# Designing a nanobody against a PqqD family chaperone

The target is a lasso peptide biosynthesis PqqD family chaperone from Actinomycetes.

Target sequence: MPLRPHMTLTETEQGMVLLDEASGRYWTLNATGAAVLRMLLDGDSVEDAVGTLRRRHPDSAERVTADVEAFVRSLRDAEVIVP

Starting nanobody, numbered sequentially along the chain: EVQLLESGGGLVQPGGSLRLSCAASGFTVSDYAMSWVRQAPGKGPEWVSGISGRSGTTYYADSVKGRFTISRDNSKNTLYLQMNSLRAEDTAVYYCARMDYYGLYYEMAYRGQGTLVTVSS

This is the structural model for those sequences.
Amino acid sequence: MPLRPHMTLTETEQGMVLLDEASGRYWTLNATGAAVLRMLLDGDSVEDAVGTLRRRHPDSAERVTADVEAFVRSLRDAEVIVP
Amino acid sequence: EVQLLESGGGLVQPGGSLRLSCAASGFTVSDYAMSWVRQAPGKGPEWVSGISGRSGTTYYADSVKGRFTISRDNSKNTLYLQMNSLRAEDTAVYYCARMDYYGLYYEMAYRGQGTLVTVSS
Repeated sequence: MPLRPHMTLTETEQGMVLLDEASGRYWTLNATGAAVLRMLLDGDSVEDAVGTLRRRHPDSAERVTADVEAFVRSLRDAEVIVP
Repeated sequence: EVQLLESGGGLVQPGGSLRLSCAASGFTVSDYAMSWVRQAPGKGPEWVSGISGRSGTTYYADSVKGRFTISRDNSKNTLYLQMNSLRAEDTAVYYCARMDYYGLYYEMAYRGQGTLVTVSS
């Protein structure tokens, strides 16, 4: 899933900042959120990213799934990523 | 009602210093992640700095690291940005923002009106 052209991605020590240069909206991602976005940008599916995080966090697997799906939905609704 | 009011901007020479303030009402600053974003004339916005809620961990864009310091004074419910060693490329309208948490990320929920910083000889 590629980013839209007017999106800026900045690495930070503990995650990422996504900035929509057209609207001025921005998101700060924690380490887990940054990992998910990197997987998606590398061509992994949402299901692949969910599966990876569920293996890392087995005690919270349902919460991980919901969080990743909500995150992707938020990015799509804001037109940050191409469907 | 949530409100954010930035102040402290102005005209300053290169190498100078300014401290920006963001007075918050309608919420307690220490309960939320807060950030500073700037927008230079005719350019897109640029994230500058952030501070986490209760832990107070600070983050900076590489372009300002070592020169700017984000802080807060919880007794005044106010966020600050101390800007030192200012350069012409720091000229921008500076906005503070409250960030809401959603598990993997924070999203900007509220932003102030901005305060203009002009760095010029």

All structures and outcomes here are predictions, not measurements, and real binding may differ.

## The CDR3 loop

What happens when Y105->N puts a small amide in place of an aromatic ring in the binder's CDR3?

The mutant scores below the starting design, which remains the running best. The model cannot place either design reliably on the target, so there are no contacts to explain the difference.

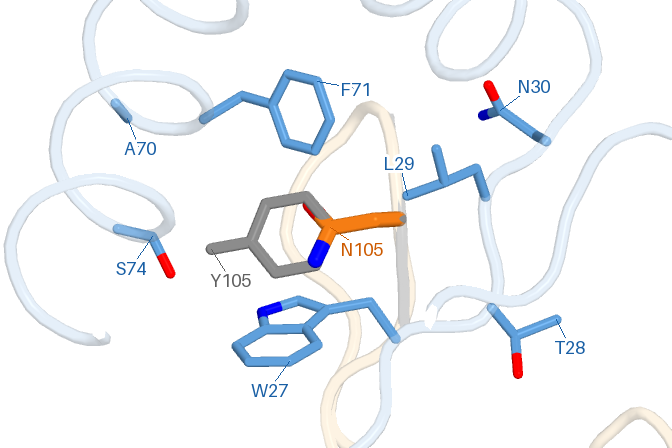
Y105->N near target W27, L29, A70 and F71, with the old side chain gray, the new one orange and the target's residues blue. Dashes in these pictures mark polar contacts in a single prediction; only those that persist from model to model count as bonds in the text.

How does the neighbouring CDR3 position respond to L104->S?

This change is predicted to be harmful. Neither version has a dependable position on the target. Serine is smaller and more polar than leucine, so lost hydrophobic surface is one possible reason.

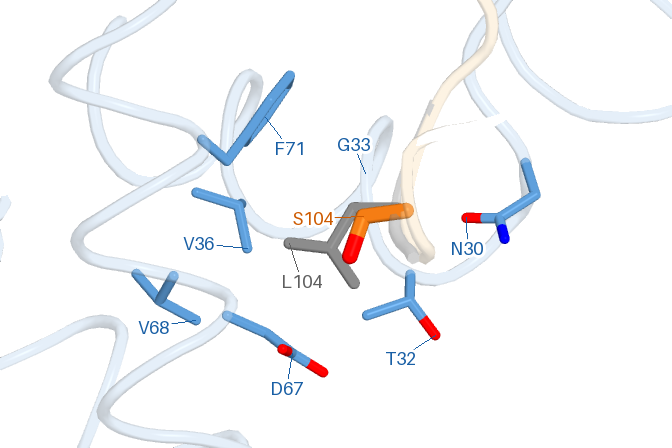
L104->S beside target T32, G33, V68 and F71.

What comes of the paired CDR3 changes A97->I/L104->I?

The mutant scores about level with the running best, and neither change is kept. One adds bulk at the base of the loop, while the other moves a side-chain branch closer to the backbone. The binding arrangement stays uncertain, and the two effects cannot be separated.

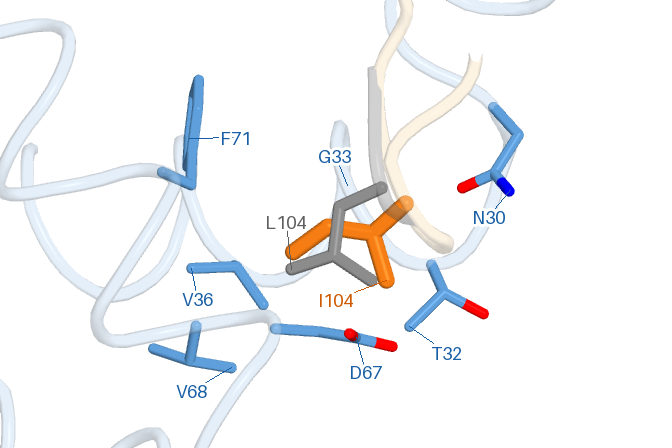
L104->I with target N30, T32, V68 and F71.

And if CDR3 takes a proline, through L104->P?

By the model, this mutant is less likely to bind, so the starting design stands. Proline restricts the backbone and removes its amide hydrogen. Either could matter, but there is no trustworthy complex in which to check.

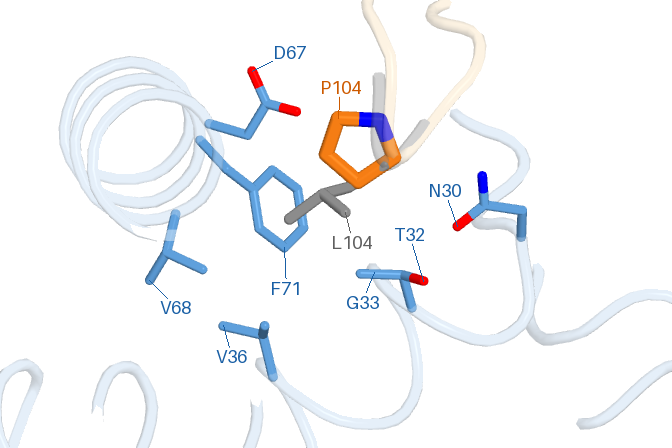
L104->P near target N30, G33, D67 and F71.

## CDR2 and CDR3

How does T58->P/L104->I fare, with one change in CDR2 and one in CDR3?

It scores above the starting design and becomes the running best, carrying both changes forward. The model now settles on a complex. Binder I104 forms a backbone-to-backbone hydrogen bond with target N30 and nestles against the target's helical residues T32, G33, D67, V68 and F71. A hydrocarbon side chain is a natural partner for the valine and phenylalanine there. Binder P58 has no consistent contact with the target, but it may act indirectly, so this pair alone cannot assign the credit.

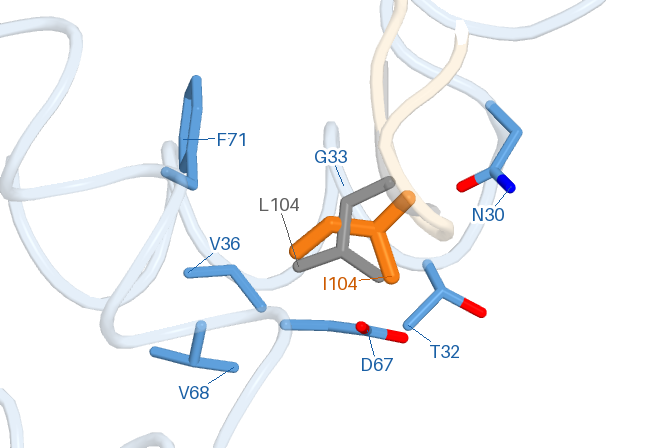
L104->I among target N30, T32, G33, D67, V68 and F71.

What do Y102->H/M108->L, both in CDR3, do to this design?

The mutant is predicted to bind more tightly, and both changes enter the running best. Binder residue 102 only grazes target D67, whether it is tyrosine or histidine. Binder M108 lay against target R25 and Y26; L108 gives up the R25 contact but keeps the packing and backbone hydrogen bond with Y26. The less flexible leucine may suit that aromatic neighbour, though no added contact accounts for the gain.

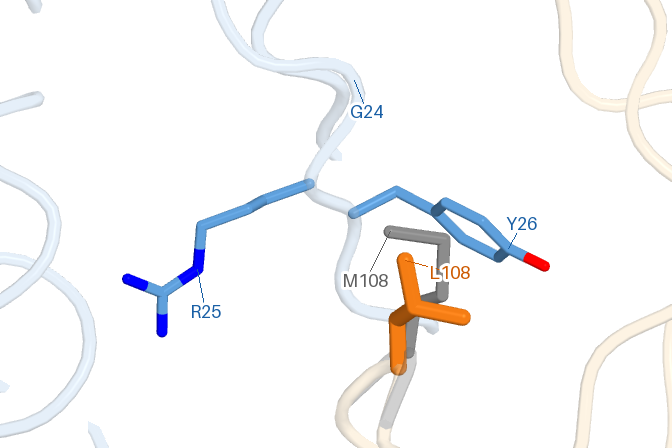
M108->L next to target G24, R25 and Y26.

## CDR3 along the target's helices and strand

What if I104->L alone restores the original leucine?

The mutant scores below the running best. Leucine keeps the backbone bond to target N30 and touches the same helical residues, but nearby contacts shift. Binder Y105 loses its packing and hydrogen bond with target A70 and bonds to target S74 instead, while binder E107 loses its own bond to S74. This comparison isolates a preference for isoleucine, perhaps because its shape seats the rest of the loop better.

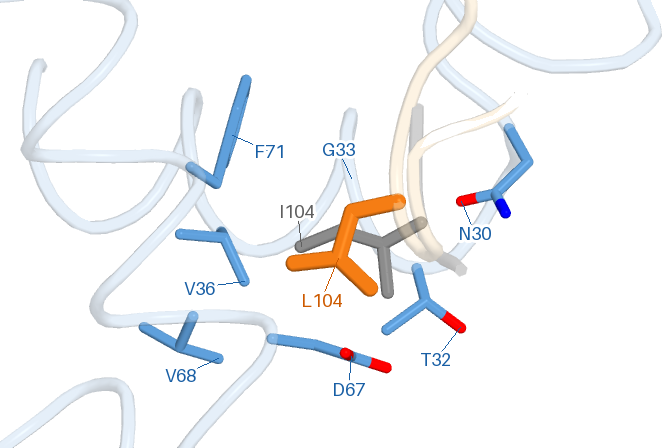
I104->L against target T32, G33, D67, V68 and F71.

How does CDR3 take the hydrophobic exchanges M99->L/L108->I?

Together they are predicted to be very harmful. In the running best, binder M99 and L108 both rest against target Y26, and L108 also bonds to its backbone. The mutant has no reliable placement. Both replacements branch closer to the backbone and might fit poorly around Y26, but either could be responsible.

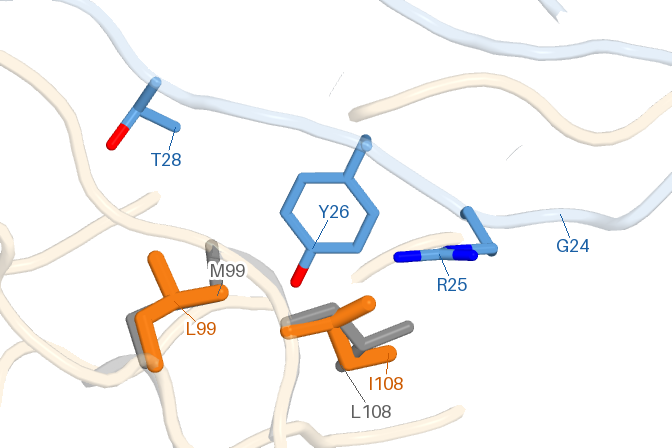
M99->L/L108->I near target R25, Y26 and T28.

What follows when I104->L/L108->M returns two CDR3 positions to their starting residues?

Binding becomes far less likely, by the model. The contacts of binder I104 with the target helices and of binder L108 with target Y26 give way to an uncertain arrangement. Since I104->L alone costs less and preserves the complex, leucine at 108 appears preferable to methionine, at least alongside L104.

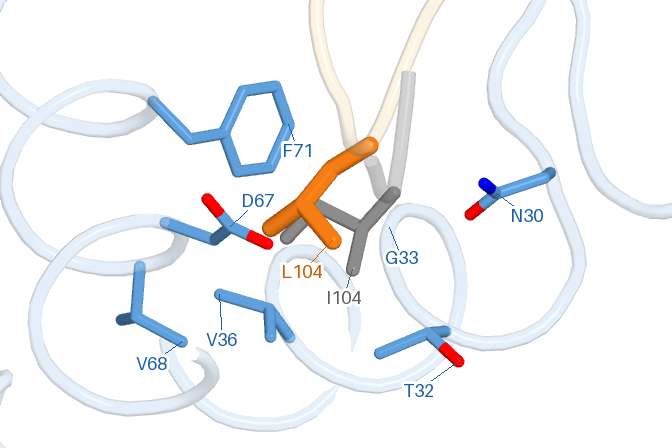
I104->L with target N30, G33, V68 and F71.

Where does Y105->T/L108->W land, shrinking one CDR3 side chain and enlarging another?

It scores far below the running best. Binder Y105 ordinarily lies against target W27, L29, A70, F71 and S74 and hydrogen-bonds to the backbone of A70. The mutant no longer docks convincingly. Threonine is probably too short to span that surface, and tryptophan may crowd target Y26, but their shares of the loss are unknown.

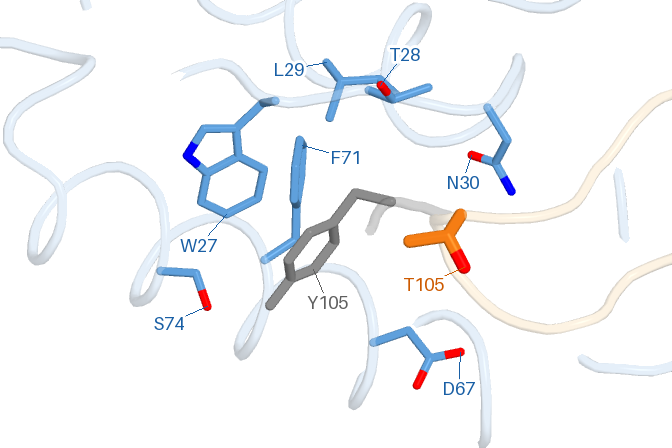
Y105->T beside target W27, L29, F71 and S74.

What is the effect of G103->S/Y105->N, on either side of binder I104?

The pair is predicted to bind much more weakly. Binder G103 had offered a backbone hydrogen bond to target N30, and the Y105 ring had met target W27 and F71; the mutant's contacts cannot be assigned. Y105->N was already unfavorable in the starting design. Losing glycine may also hinder a bend in the loop, though that change is not tested alone.

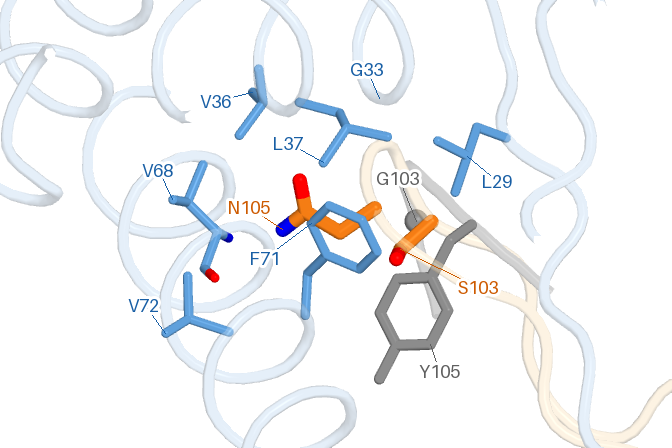
G103->S/Y105->N laid onto the earlier design's pose, with target L29, G33, V68 and F71.

How does the site between the target helices respond to an aromatic ring, with I104->Y?

The change is predicted to be harmful, although the complex stays well defined. Tyrosine retains isoleucine's contacts and also reaches target V36 and L53. Meanwhile, binder Y105 trades its contacts with target A70 for a hydrogen bond to S74, and binder framework residue P45 parts from target E21. The same Y105 shift occurs with leucine at 104, suggesting that the fit of the whole loop matters more than extra contact at one position.

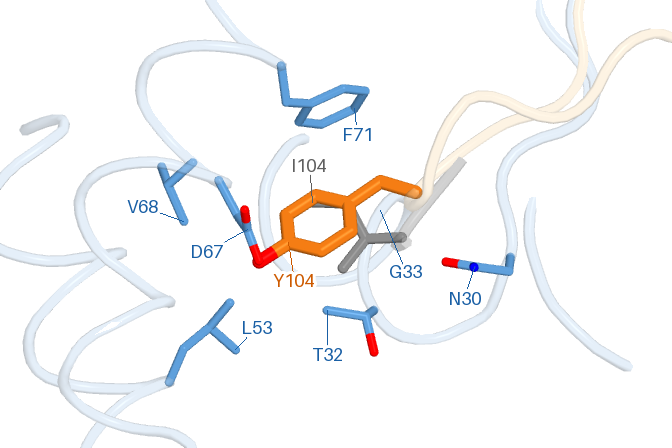
I104->Y among target T32, G33, L53, V68 and F71.

What about a positive charge at the same position, I104->R?

This mutant is far less likely to bind, by the model. Target D67 borders the isoleucine and could in principle pair with arginine, yet no dependable complex emerges. Placing a long, charged side chain against target V68 and F71 probably costs more than such a pairing could repay.

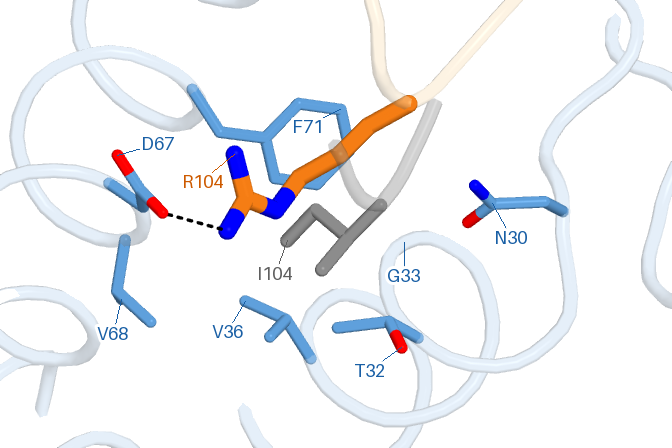
I104->R near target V36, D67, V68 and F71.

What does Y105->E do, bringing a negative charge to the next CDR3 position?

It scores far below the running best. Tyrosine's packing and its bond to target A70 are replaced by an unresolved interface. This time the loss belongs to position 105 alone. A carboxylate is costly to remove from water and is presumably a poor substitute for a ring beside target W27, L29 and F71.

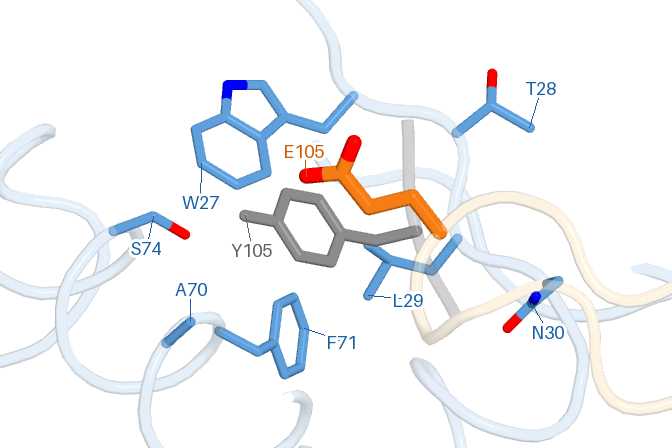
Y105->E with target W27, L29, A70 and F71.

How does I104->Q compare, with a side chain that is polar but uncharged?

Much weaker binding is predicted. Isoleucine fitted against the target helices, whereas the glutamine mutant cannot be positioned with any certainty. Taken with the serine and arginine results, this suggests that the site needs substantial nonpolar surface and that avoiding charge is not enough.

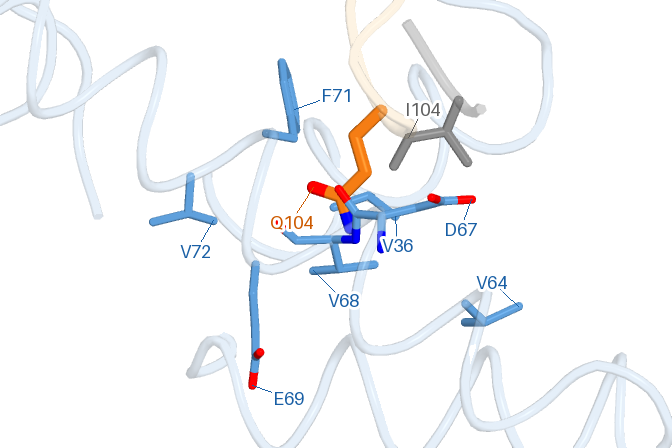
I104->Q laid onto the earlier design's pose, near target V36, D67, V68 and F71.

What happens when Y106->D exchanges another CDR3 tyrosine for an acidic residue?

The mutant scores far above the running best and takes its place. Both tyrosine and aspartate make a backbone-to-backbone hydrogen bond with target strand residue T28, and the only contact difference is that binder P45 no longer touches target L19. These contacts do not explain the large gain. Unlike Y105, binder Y106 showed no packing against the target, which may be why its ring can be spared.

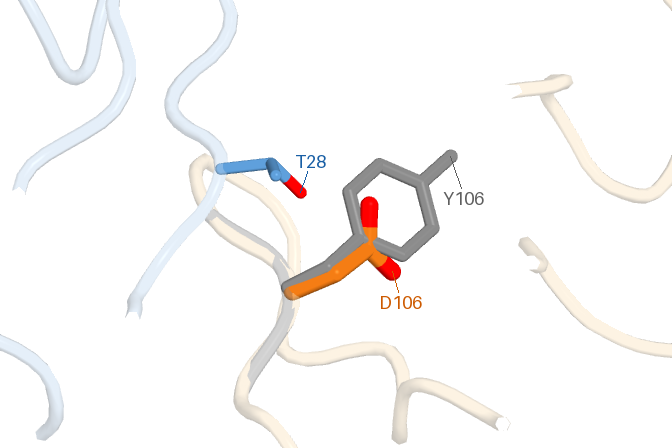
Y106->D beside target T28.

With D106 carried forward, how does Y105->N/L108->H fare?

The combination is predicted to be very harmful. It removes the binder ring that meets target W27 and F71 and puts a more polar side chain where leucine met target Y26. No clear binding arrangement remains. The loss agrees with the earlier Y105->N mutants, so it says little about histidine at 108 by itself.

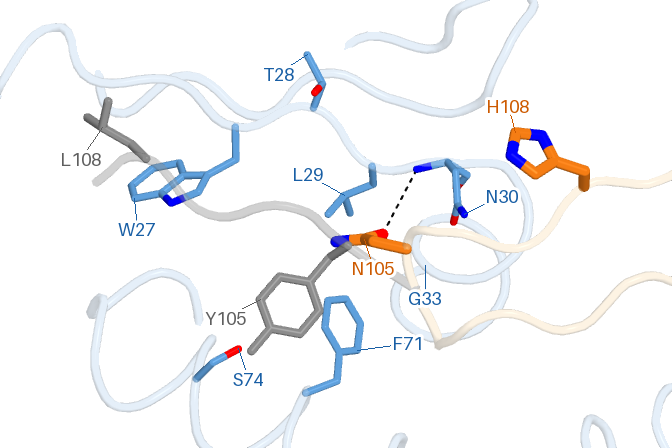
Y105->N/L108->H with target W27, L29, F71 and S74.

What results from G103->T/Y105->L, which places an aliphatic side chain at binder position 105?

By the model, the mutant is much less likely to bind. The bonds from binder G103 to target N30 and from binder Y105 to target A70 can no longer be traced, because the placement is unreliable. Leucine lacks tyrosine's flat ring and hydroxyl, while threonine may restrict a backbone that needs glycine's freedom. Either could account for the drop.

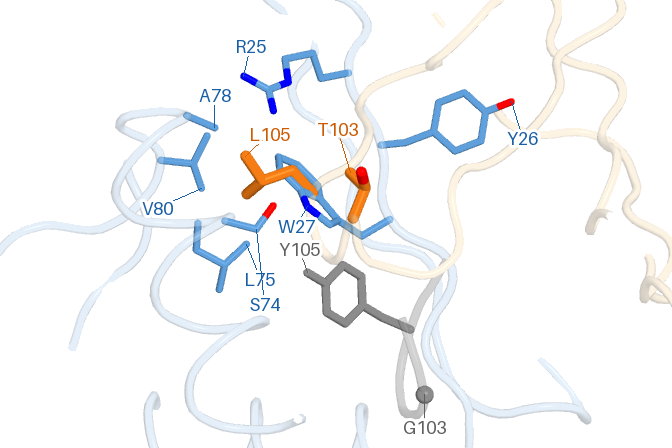
G103->T/Y105->L laid onto the earlier design's pose, with target R25, W27, S74 and L75.

## CDR2 and the target loop around T12

What does the smaller ring of Y59->H do in the binder's CDR2?

It is predicted to weaken binding, and the running best keeps its tyrosine. Binder Y59 leans on target T12 and Q14, whereas histidine reaches only Q14. Binder D106 gains a further hydrogen bond to target T28, but that apparently does not make up for the reduced coverage of the target loop.

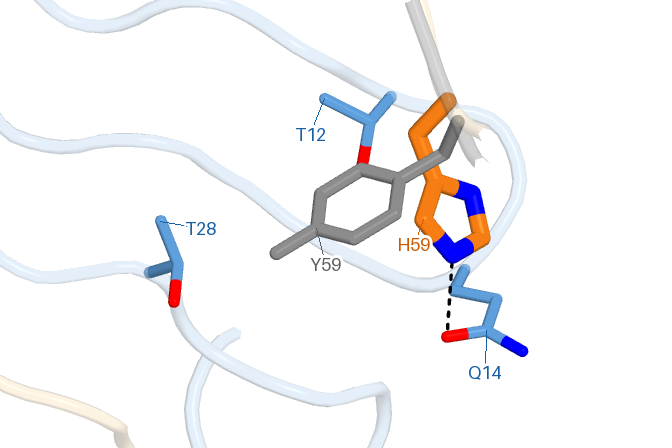
Y59->H with target T12, Q14 and T28.

## The whole interface

The best design overall is the mutant that introduced D106. It carries T58->P/Y102->H/L104->I/Y106->D/M108->L, scores far above the starting design and has a confidently predicted interface.

Final sequence: EVQLLESGGGLVQPGGSLRLSCAASGFTVSDYAMSWVRQAPGKGPEWVSGISGRSGTPYYADSVKGRFTISRDNSKNTLYLQMNSLRAEDTAVYYCARMDYHGIYDELAYRGQGTLVTVSS

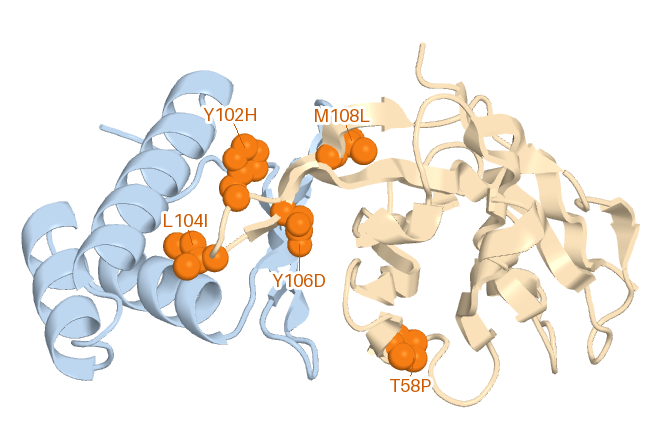
The final complex, with the target pale blue, the binder pale orange and the side chains that differ from the start as orange spheres.

The predictions favor a CDR3 that runs along the target's strand and adjoining loop, with backbone hydrogen bonds from binder L108 to target Y26, D106 to target T28, and G103 and I104 to target N30. They favor isoleucine at binder position 104 against the helices, tyrosine at 105 across target W27, L29 and F71, and leucine at 108. At 106 they strongly prefer aspartate to tyrosine, for reasons the contacts leave open.

Around this core, binder S35, V37, W47 and M99 help enclose target Y26, and tyrosine is preferred to histidine at binder position 59 beside target T12 and Q14. Modelled salt bridges join binder K65 to target E13 and binder E107 to target R25, though no mutant tests them.

The predictions argue against serine, proline, glutamine or arginine at 104, where even leucine and tyrosine fall short of isoleucine, and against giving up the ring at 105. Replacing G103 or M99, or putting isoleucine, tryptophan or histidine at 108, also looks risky, although each of those changes appears only in combination with another.